# Side-chain swaps in a minibinder against a nucleotidyltransferase domain protein

The target is a polymerase beta nucleotidyltransferase domain-containing protein from Pseudomonadota.

Target sequence: MPLDLRPDHLAMVMAILHRQVPDREVWAFGSRAKGGARRTSDLDLCVIGQTPLPYETAAHLRMDFSESDIPYTIDLVDWANTSPAFRRIIESERVVIKKPCG

Starting binder sequence: SYEEQLAAVRRRFQAARRDIDALYREIKAAGDSPKNQLKRRYLLQLAKDVDRYLRQLDEPDADPLKLATFVQQIEALVDMIARSD

All structures and effects described here are computer predictions, with nothing measured in a laboratory.

## M80Q and I81L

Met80 and Ile81, in helix 3 of the starting binder, both rest against the target's Tyr55. What happens when they become glutamine and leucine?

Prediction: The modelled interface improves, and this mutant becomes the parent, the design on which further swaps are made and judged. Both new residues still touch Tyr55. Elsewhere, binder Gln56 gains a hydrogen bond to target Asp42, while binder Arg41 loses its salt bridge to target Glu67. Because the swaps come together, neither can be credited alone.

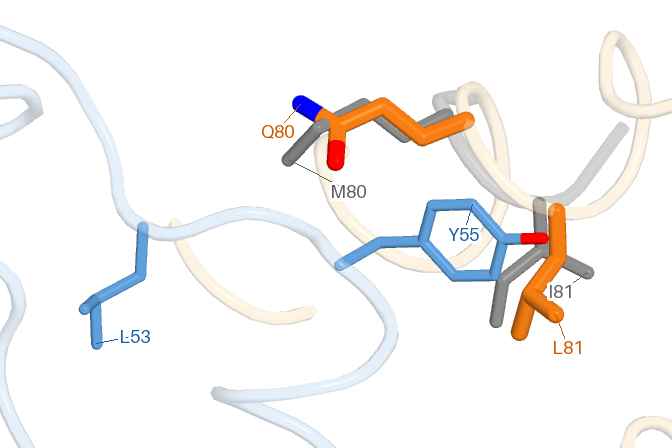
M80Q and I81L beside target Leu53 and Tyr55, with old side chains in gray, new ones in orange and target residues in blue. Only one of the repeated predictions is pictured each time, with dashes for its possible hydrogen bonds; the text follows the consensus of the predictions, so the two can differ.

## Q73N

Gln73 in binder helix 3 lies against target Val77 and Asp78, hydrogen bonding to Thr82 and the backbones of Asp78 and Asn81. How does asparagine, one carbon shorter, compare?

Prediction: Predicted affinity increases, and Q73N is carried forward. Asn73 keeps both backbone hydrogen bonds while giving up the other contacts, and the salt bridge from binder Arg41 to target Glu67 returns. The shorter amide may make the same backbone bonds with less flexibility to lose.

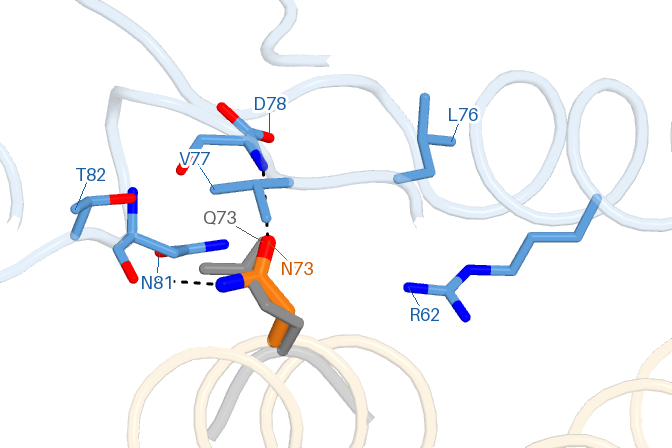
Q73N with target Val77, Asp78, Asn81 and Thr82.

## N73H

The parent's Asn73 hydrogen bonds to the target backbone at Asp78 and Asn81. What does a histidine ring do in its place?

Prediction: The mutant scores below the parent, so asparagine stays. His73 touches target Val77, Asp78 and Asn81 and bonds to Thr82 and the Asp78 backbone, but loses the bond to Asn81. The rigid ring may fit this stretch less comfortably, despite its added contacts.

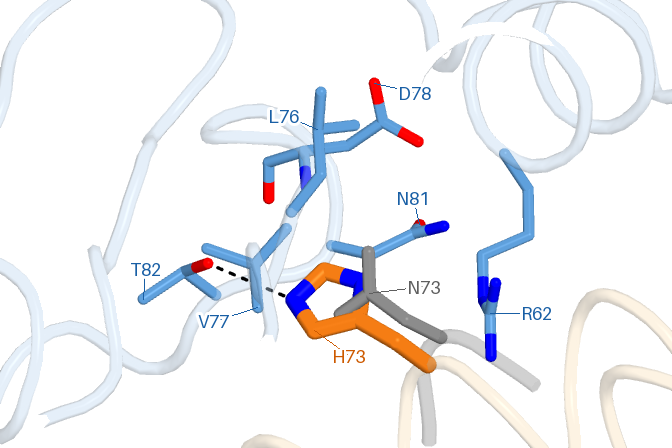
N73H near target Val77, Asp78, Asn81 and Thr82.

## K39L

Lys39 in binder helix 2 only grazes target Tyr55. Does a hydrophobic leucine make a difference?

Prediction: The swap is predicted to be tolerated, with no advantage, and is not kept. Leu39 does settle against Tyr55, but this extra nonpolar contact seems to add little.

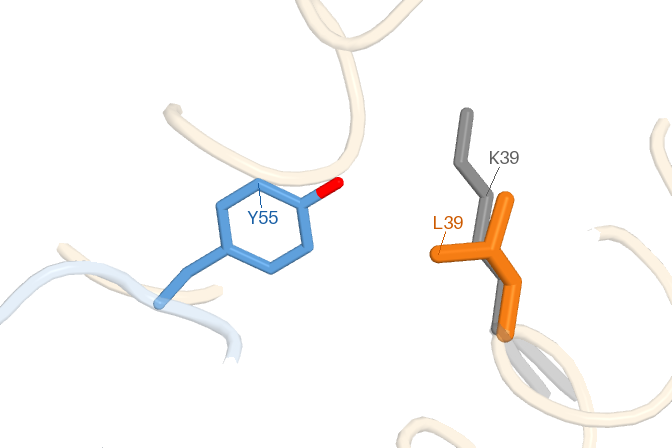
K39L next to target Tyr55.

## Y42Q

Tyr42 in binder helix 2 spreads across target Tyr55, Glu56, Ala59, His60 and Met63, and hydrogen bonds to His60. What follows when glutamine replaces it?

Prediction: The predicted effect is strongly negative, and the parent keeps tyrosine. Gln42 touches only Ala59. A flexible, polar amide probably cannot cover this target helix as a broad aromatic ring does.

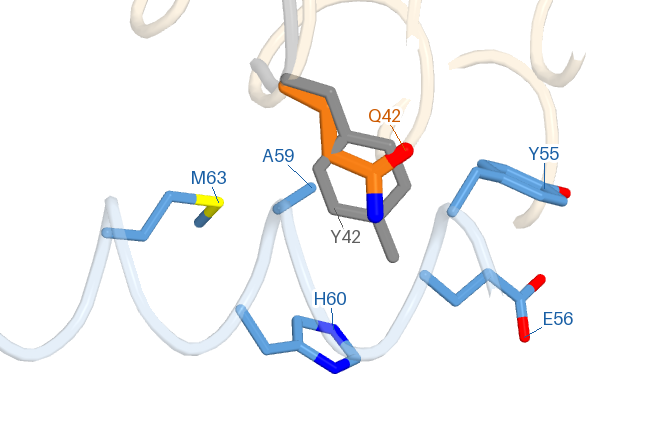
Y42Q facing target Tyr55, Glu56, Ala59, His60 and Met63.

## R52N

Arg52 in binder helix 2 forms a salt bridge with target Asp75 and leans on Thr73. How does a short, neutral asparagine fare?

Prediction: The mutant scores about level with the parent, which stays in place. Asn52 loses the salt bridge and hardly reaches Thr73, suggesting that this charge pair is dispensable. Binder Leu38 gains contacts with target Glu56, His60 and Met63, while binder Tyr42 loses its packing against target Tyr55 and Glu56 and its bond to His60.

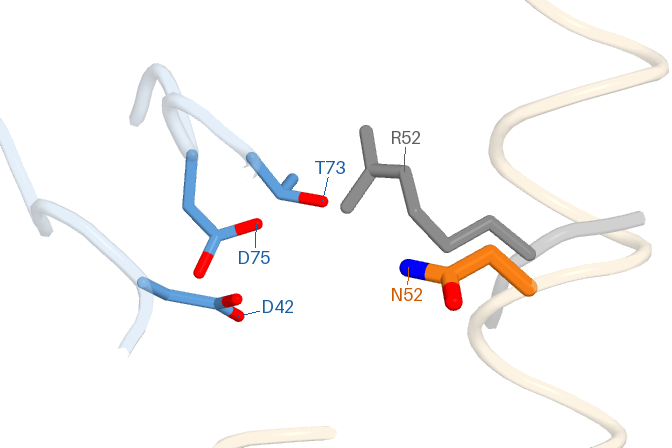
R52N with target Asp42, Thr73 and Asp75.

## Y42N and I74E

Binder Tyr42 covers the target helix from Tyr55 to Met63, while Ile74 in binder helix 3 just brushes target Arg62. What is the effect of asparagine at 42 together with glutamate at 74?

Prediction: The modelled interface deteriorates sharply, and both swaps are dropped. Asn42 retains only target Tyr55 and Ala59. Glu74 forms a salt bridge with Arg62, but the one between binder Arg41 and target Glu67 disappears. Losing the ring is the likely cause, given Y42Q, although the glutamate's own effect cannot be separated.

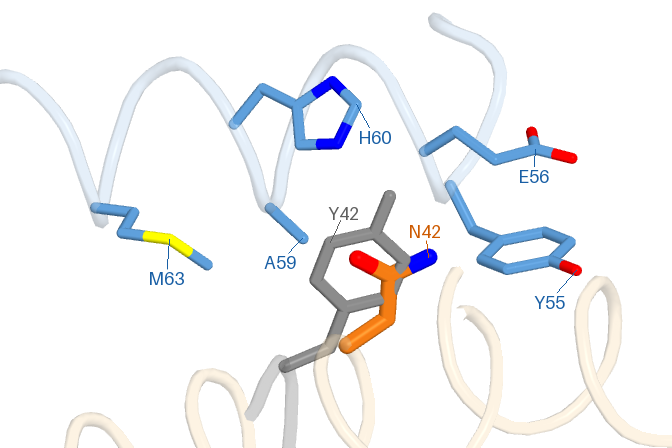
Y42N opposite target Tyr55, Glu56, Ala59, His60 and Met63.

## Y42H and Y53R

In binder helix 2, Tyr42 lies over the target helix around Ala59, and Tyr53 touches and hydrogen bonds to target Asp75. What if they become histidine and arginine?

Prediction: Predicted affinity decreases, so the parent is unchanged. Arg53 makes a salt bridge with Asp75, while His42 reaches only target Tyr55 and Ala59. A smaller, more polar ring may be a poor substitute for Tyr42, though either swap could contribute to the decline.

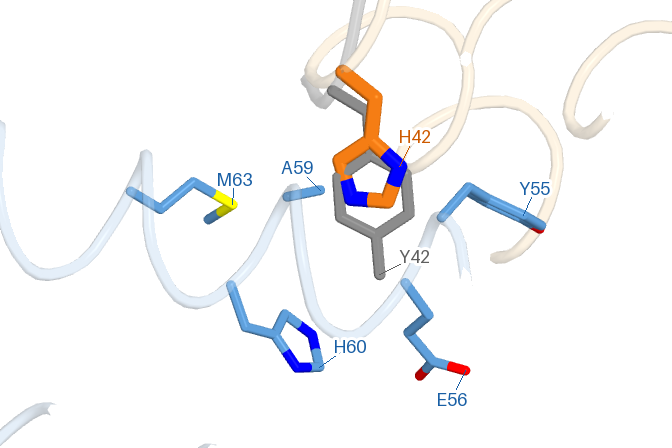
Y42H alongside target Tyr55, Glu56, Ala59, His60 and Met63.

## Q80I

In the current parent, Gln80 of helix 3 rests on target Tyr55 and hydrogen bonds to its backbone. How does nonpolar isoleucine compare?

Prediction: This swap is predicted to be damaging and is set aside. Ile80 still touches Tyr55, but its side chain cannot form a hydrogen bond. That missing bond plausibly explains the result, and isoleucine's branched shape is also generally less suited to a helix.

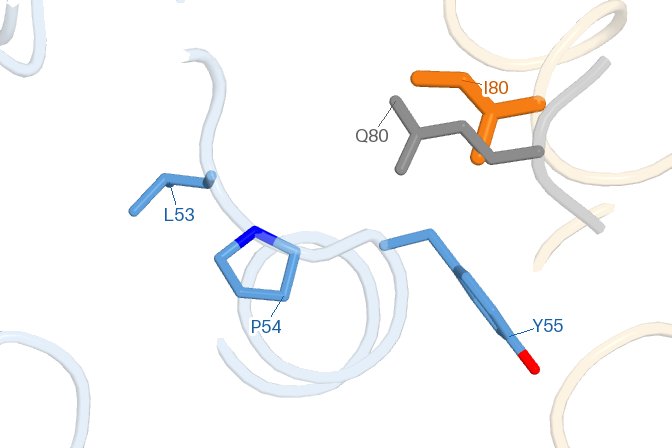
Q80I near target Leu53, Pro54 and Tyr55.

## N73R

Binder Asn73 meets the target through the backbones of Asp78 and Asn81. What happens with a long, positively charged arginine?

Prediction: The predicted effect is neutral, and Asn73 is retained. Arg73 lies against target Leu76 and Val77, bonds to the Leu76 backbone and forms a salt bridge with Asp78. These contacts may compensate for the lost ones. Since arginine matches asparagine where glutamine and histidine fall short, size alone cannot explain this position.

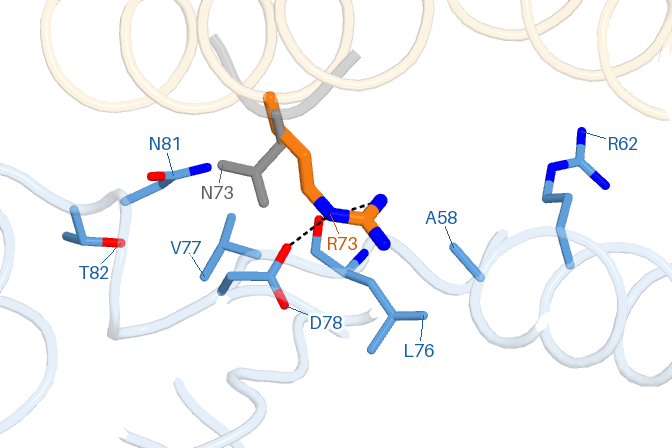
N73R among target Leu76, Val77, Asp78 and Asn81.

## T69K

Thr69 in binder helix 3 sits against target Val77, Thr82 and Phe86. What does lysine do here?

Prediction: The mutant scores far below the parent and is discarded. Lys69 touches target Phe86 and Ile89 but leaves Val77 and Thr82. A compact threonine probably fits this largely nonpolar patch, whereas lysine brings a long chain and a charge with no partner.

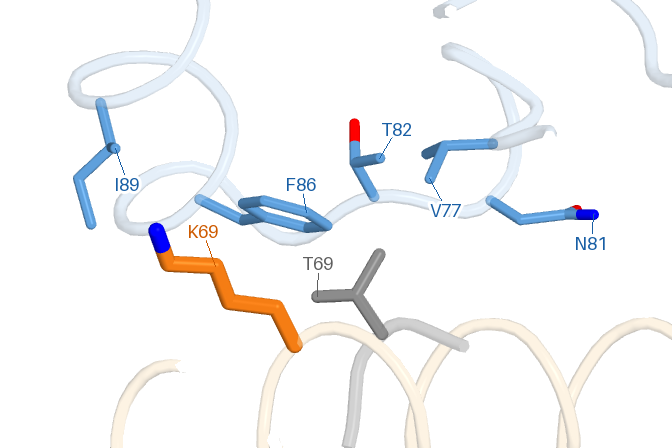
T69K with target Val77, Thr82, Phe86 and Ile89.

## Q45L

Gln45 in binder helix 2 contacts target Arg62 and Met63 and hydrogen bonds to Ser66. What comes of exchanging it for leucine?

Prediction: The swap is predicted to be advantageous, and this mutant is the new parent. Leu45 gives up the Ser66 bond but stays against Arg62 and Met63, where it probably suits the methionine and the hydrocarbon stem of the arginine. Binder Leu38 also gains contact with target His60 and Met63.

Binder Tyr42 loses its packing against target Tyr55 and Glu56 and its bond to His60. The same shift accompanies N73H, R52N, Q80I and N73R, whose outcomes vary, so it is a poor guide to the result.

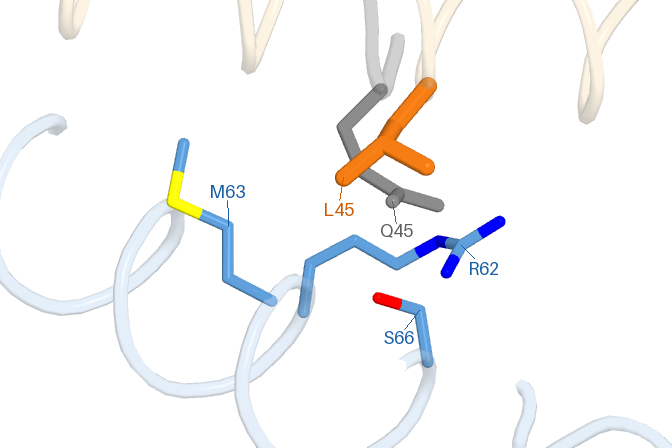
Q45L beside target Arg62, Met63 and Ser66.

## R52Q and K66R

Binder Arg52 now touches target Thr73 and forms salt bridges with Asp42 and Asp75. Lys66 in binder helix 3 pairs with target Asp44 and rests on Phe86. How do glutamine at 52 and arginine at 66 perform together?

Prediction: Predicted affinity is essentially unchanged, and neither swap is adopted. Gln52 loses its salt bridges, while Arg66 pairs with target Asp42, Asp44 and Asp75 and still touches Phe86. One arginine may be taking over from the other at this acidic patch.

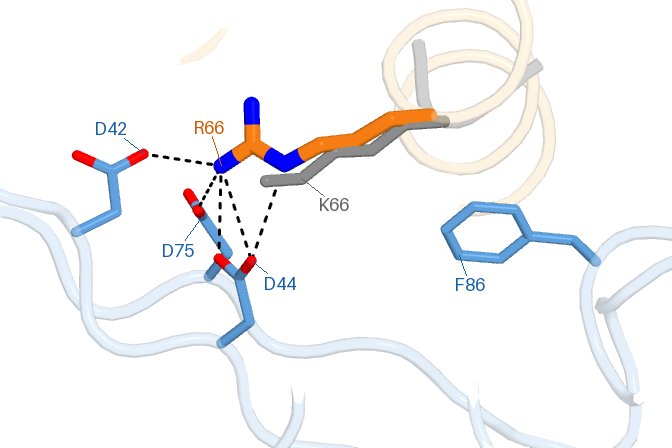
K66R with target Asp42, Asp44, Asp75 and Phe86.

## L65K

Leu65 in binder helix 3 lies against target Ala85 and Phe86. Does lysine change the picture?

Prediction: The modelled interface holds steady, and the parent keeps leucine. Lys65 loses Ala85 but still meets Phe86. Its hydrocarbon chain may supply enough nonpolar contact while the charged tip stays in water.

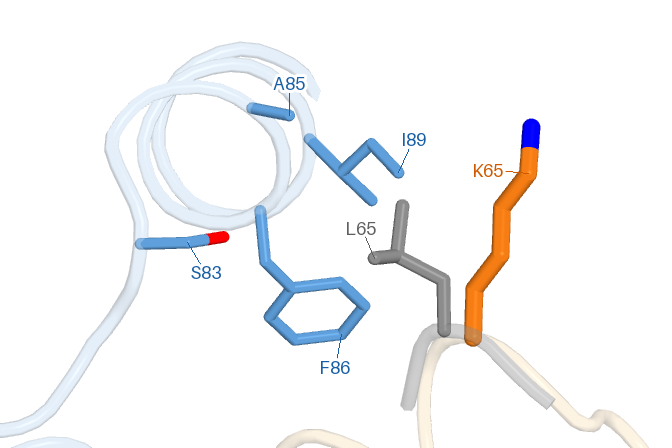
L65K near target Ser83, Ala85, Phe86 and Ile89.

## Y42F

In this parent, Tyr42 sits over target Ala58, Ala59 and Arg62. What happens when phenylalanine takes its place, removing only the hydroxyl?

Prediction: The mutant scores on a par with the parent and is not carried forward. Phe42 touches the same residues. Taken with the glutamine, asparagine and histidine mutants, made on an earlier parent, this suggests that a large hydrophobic ring is what matters here.

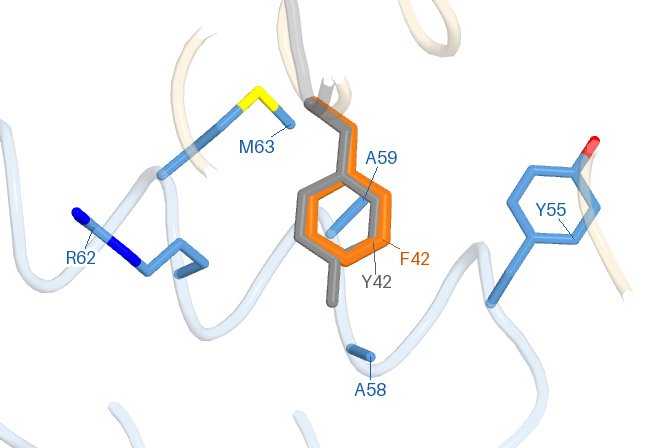
Y42F against target Ala58, Ala59 and Arg62.

## L77Y

Leu77 in binder helix 3 contacts target Tyr55. What does a bulkier tyrosine bring?

Prediction: The swap is predicted to be tolerated without benefit, so leucine remains. Tyr77 reaches target Leu53, Tyr55 and Ala58 and hydrogen bonds to Asp78. The contacts do not explain why this wider reach brings no gain.

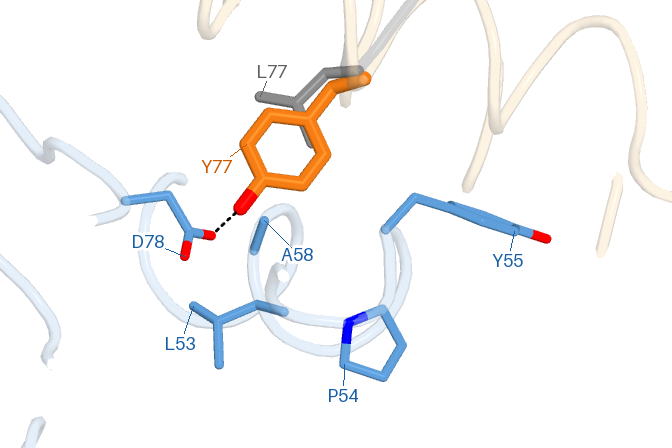
L77Y among target Leu53, Tyr55, Ala58 and Asp78.

## K35E

Lys35 in binder helix 2 makes only glancing contact with target Tyr55. What is the effect of reversing its charge?

Prediction: There is no appreciable change in predicted affinity, and the parent stands. Glu35 hydrogen bonds to Tyr55, but such a bond may be worth little more than the bonds to water it replaces.

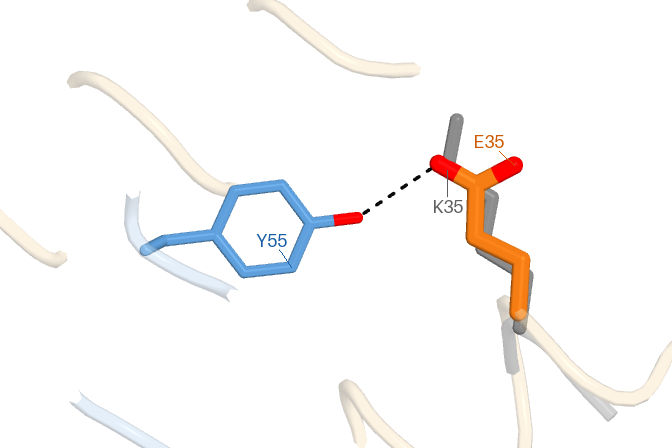
K35E beside target Tyr55.

## The overall design and the target's preferences

The best design of the series carries Q45L, Q73N, M80Q and I81L. It scores far above the starting binder, and its interface is predicted with confidence.

Final binder sequence: SYEEQLAAVRRRFQAARRDIDALYREIKAAGDSPKNQLKRRYLLLLAKDVDRYLRQLDEPDADPLKLATFVQNIEALVDQLARSD

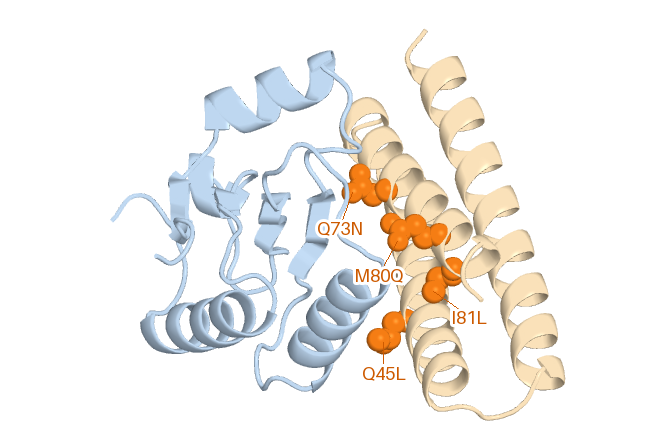
The whole final complex, with the target in pale blue, the binder in pale orange and side chains that differ from the start as orange spheres.

Along binder helix 2, the predictions favor a hydrophobic face toward target Ala58, Ala59, Arg62 and Met63. That means tyrosine or phenylalanine at binder position 42 and leucine at 45, with Leu38 packing alongside.

Along helix 3, they favor compact threonine at 69, against target Thr82 and Phe86, and side chains that hydrogen bond to the target backbone: asparagine at 73, with arginine an even alternative, and glutamine at 80. Binder Leu77 and Leu81 add to the packing around target Tyr55.

Binder Arg52 and Lys66 face the target's acidic Asp42, Asp44 and Asp75, although the charge at 52 appears optional. Binder positions 35, 39, 65 and 77 accept the swaps tried without gaining from them.

The predictions argue against smaller polar residues at binder position 42, lysine at 69, histidine or glutamine at 73, and isoleucine at 80. They favor preserving the fit at these positions over simply adding contacts, hydrogen bonds or salt bridges.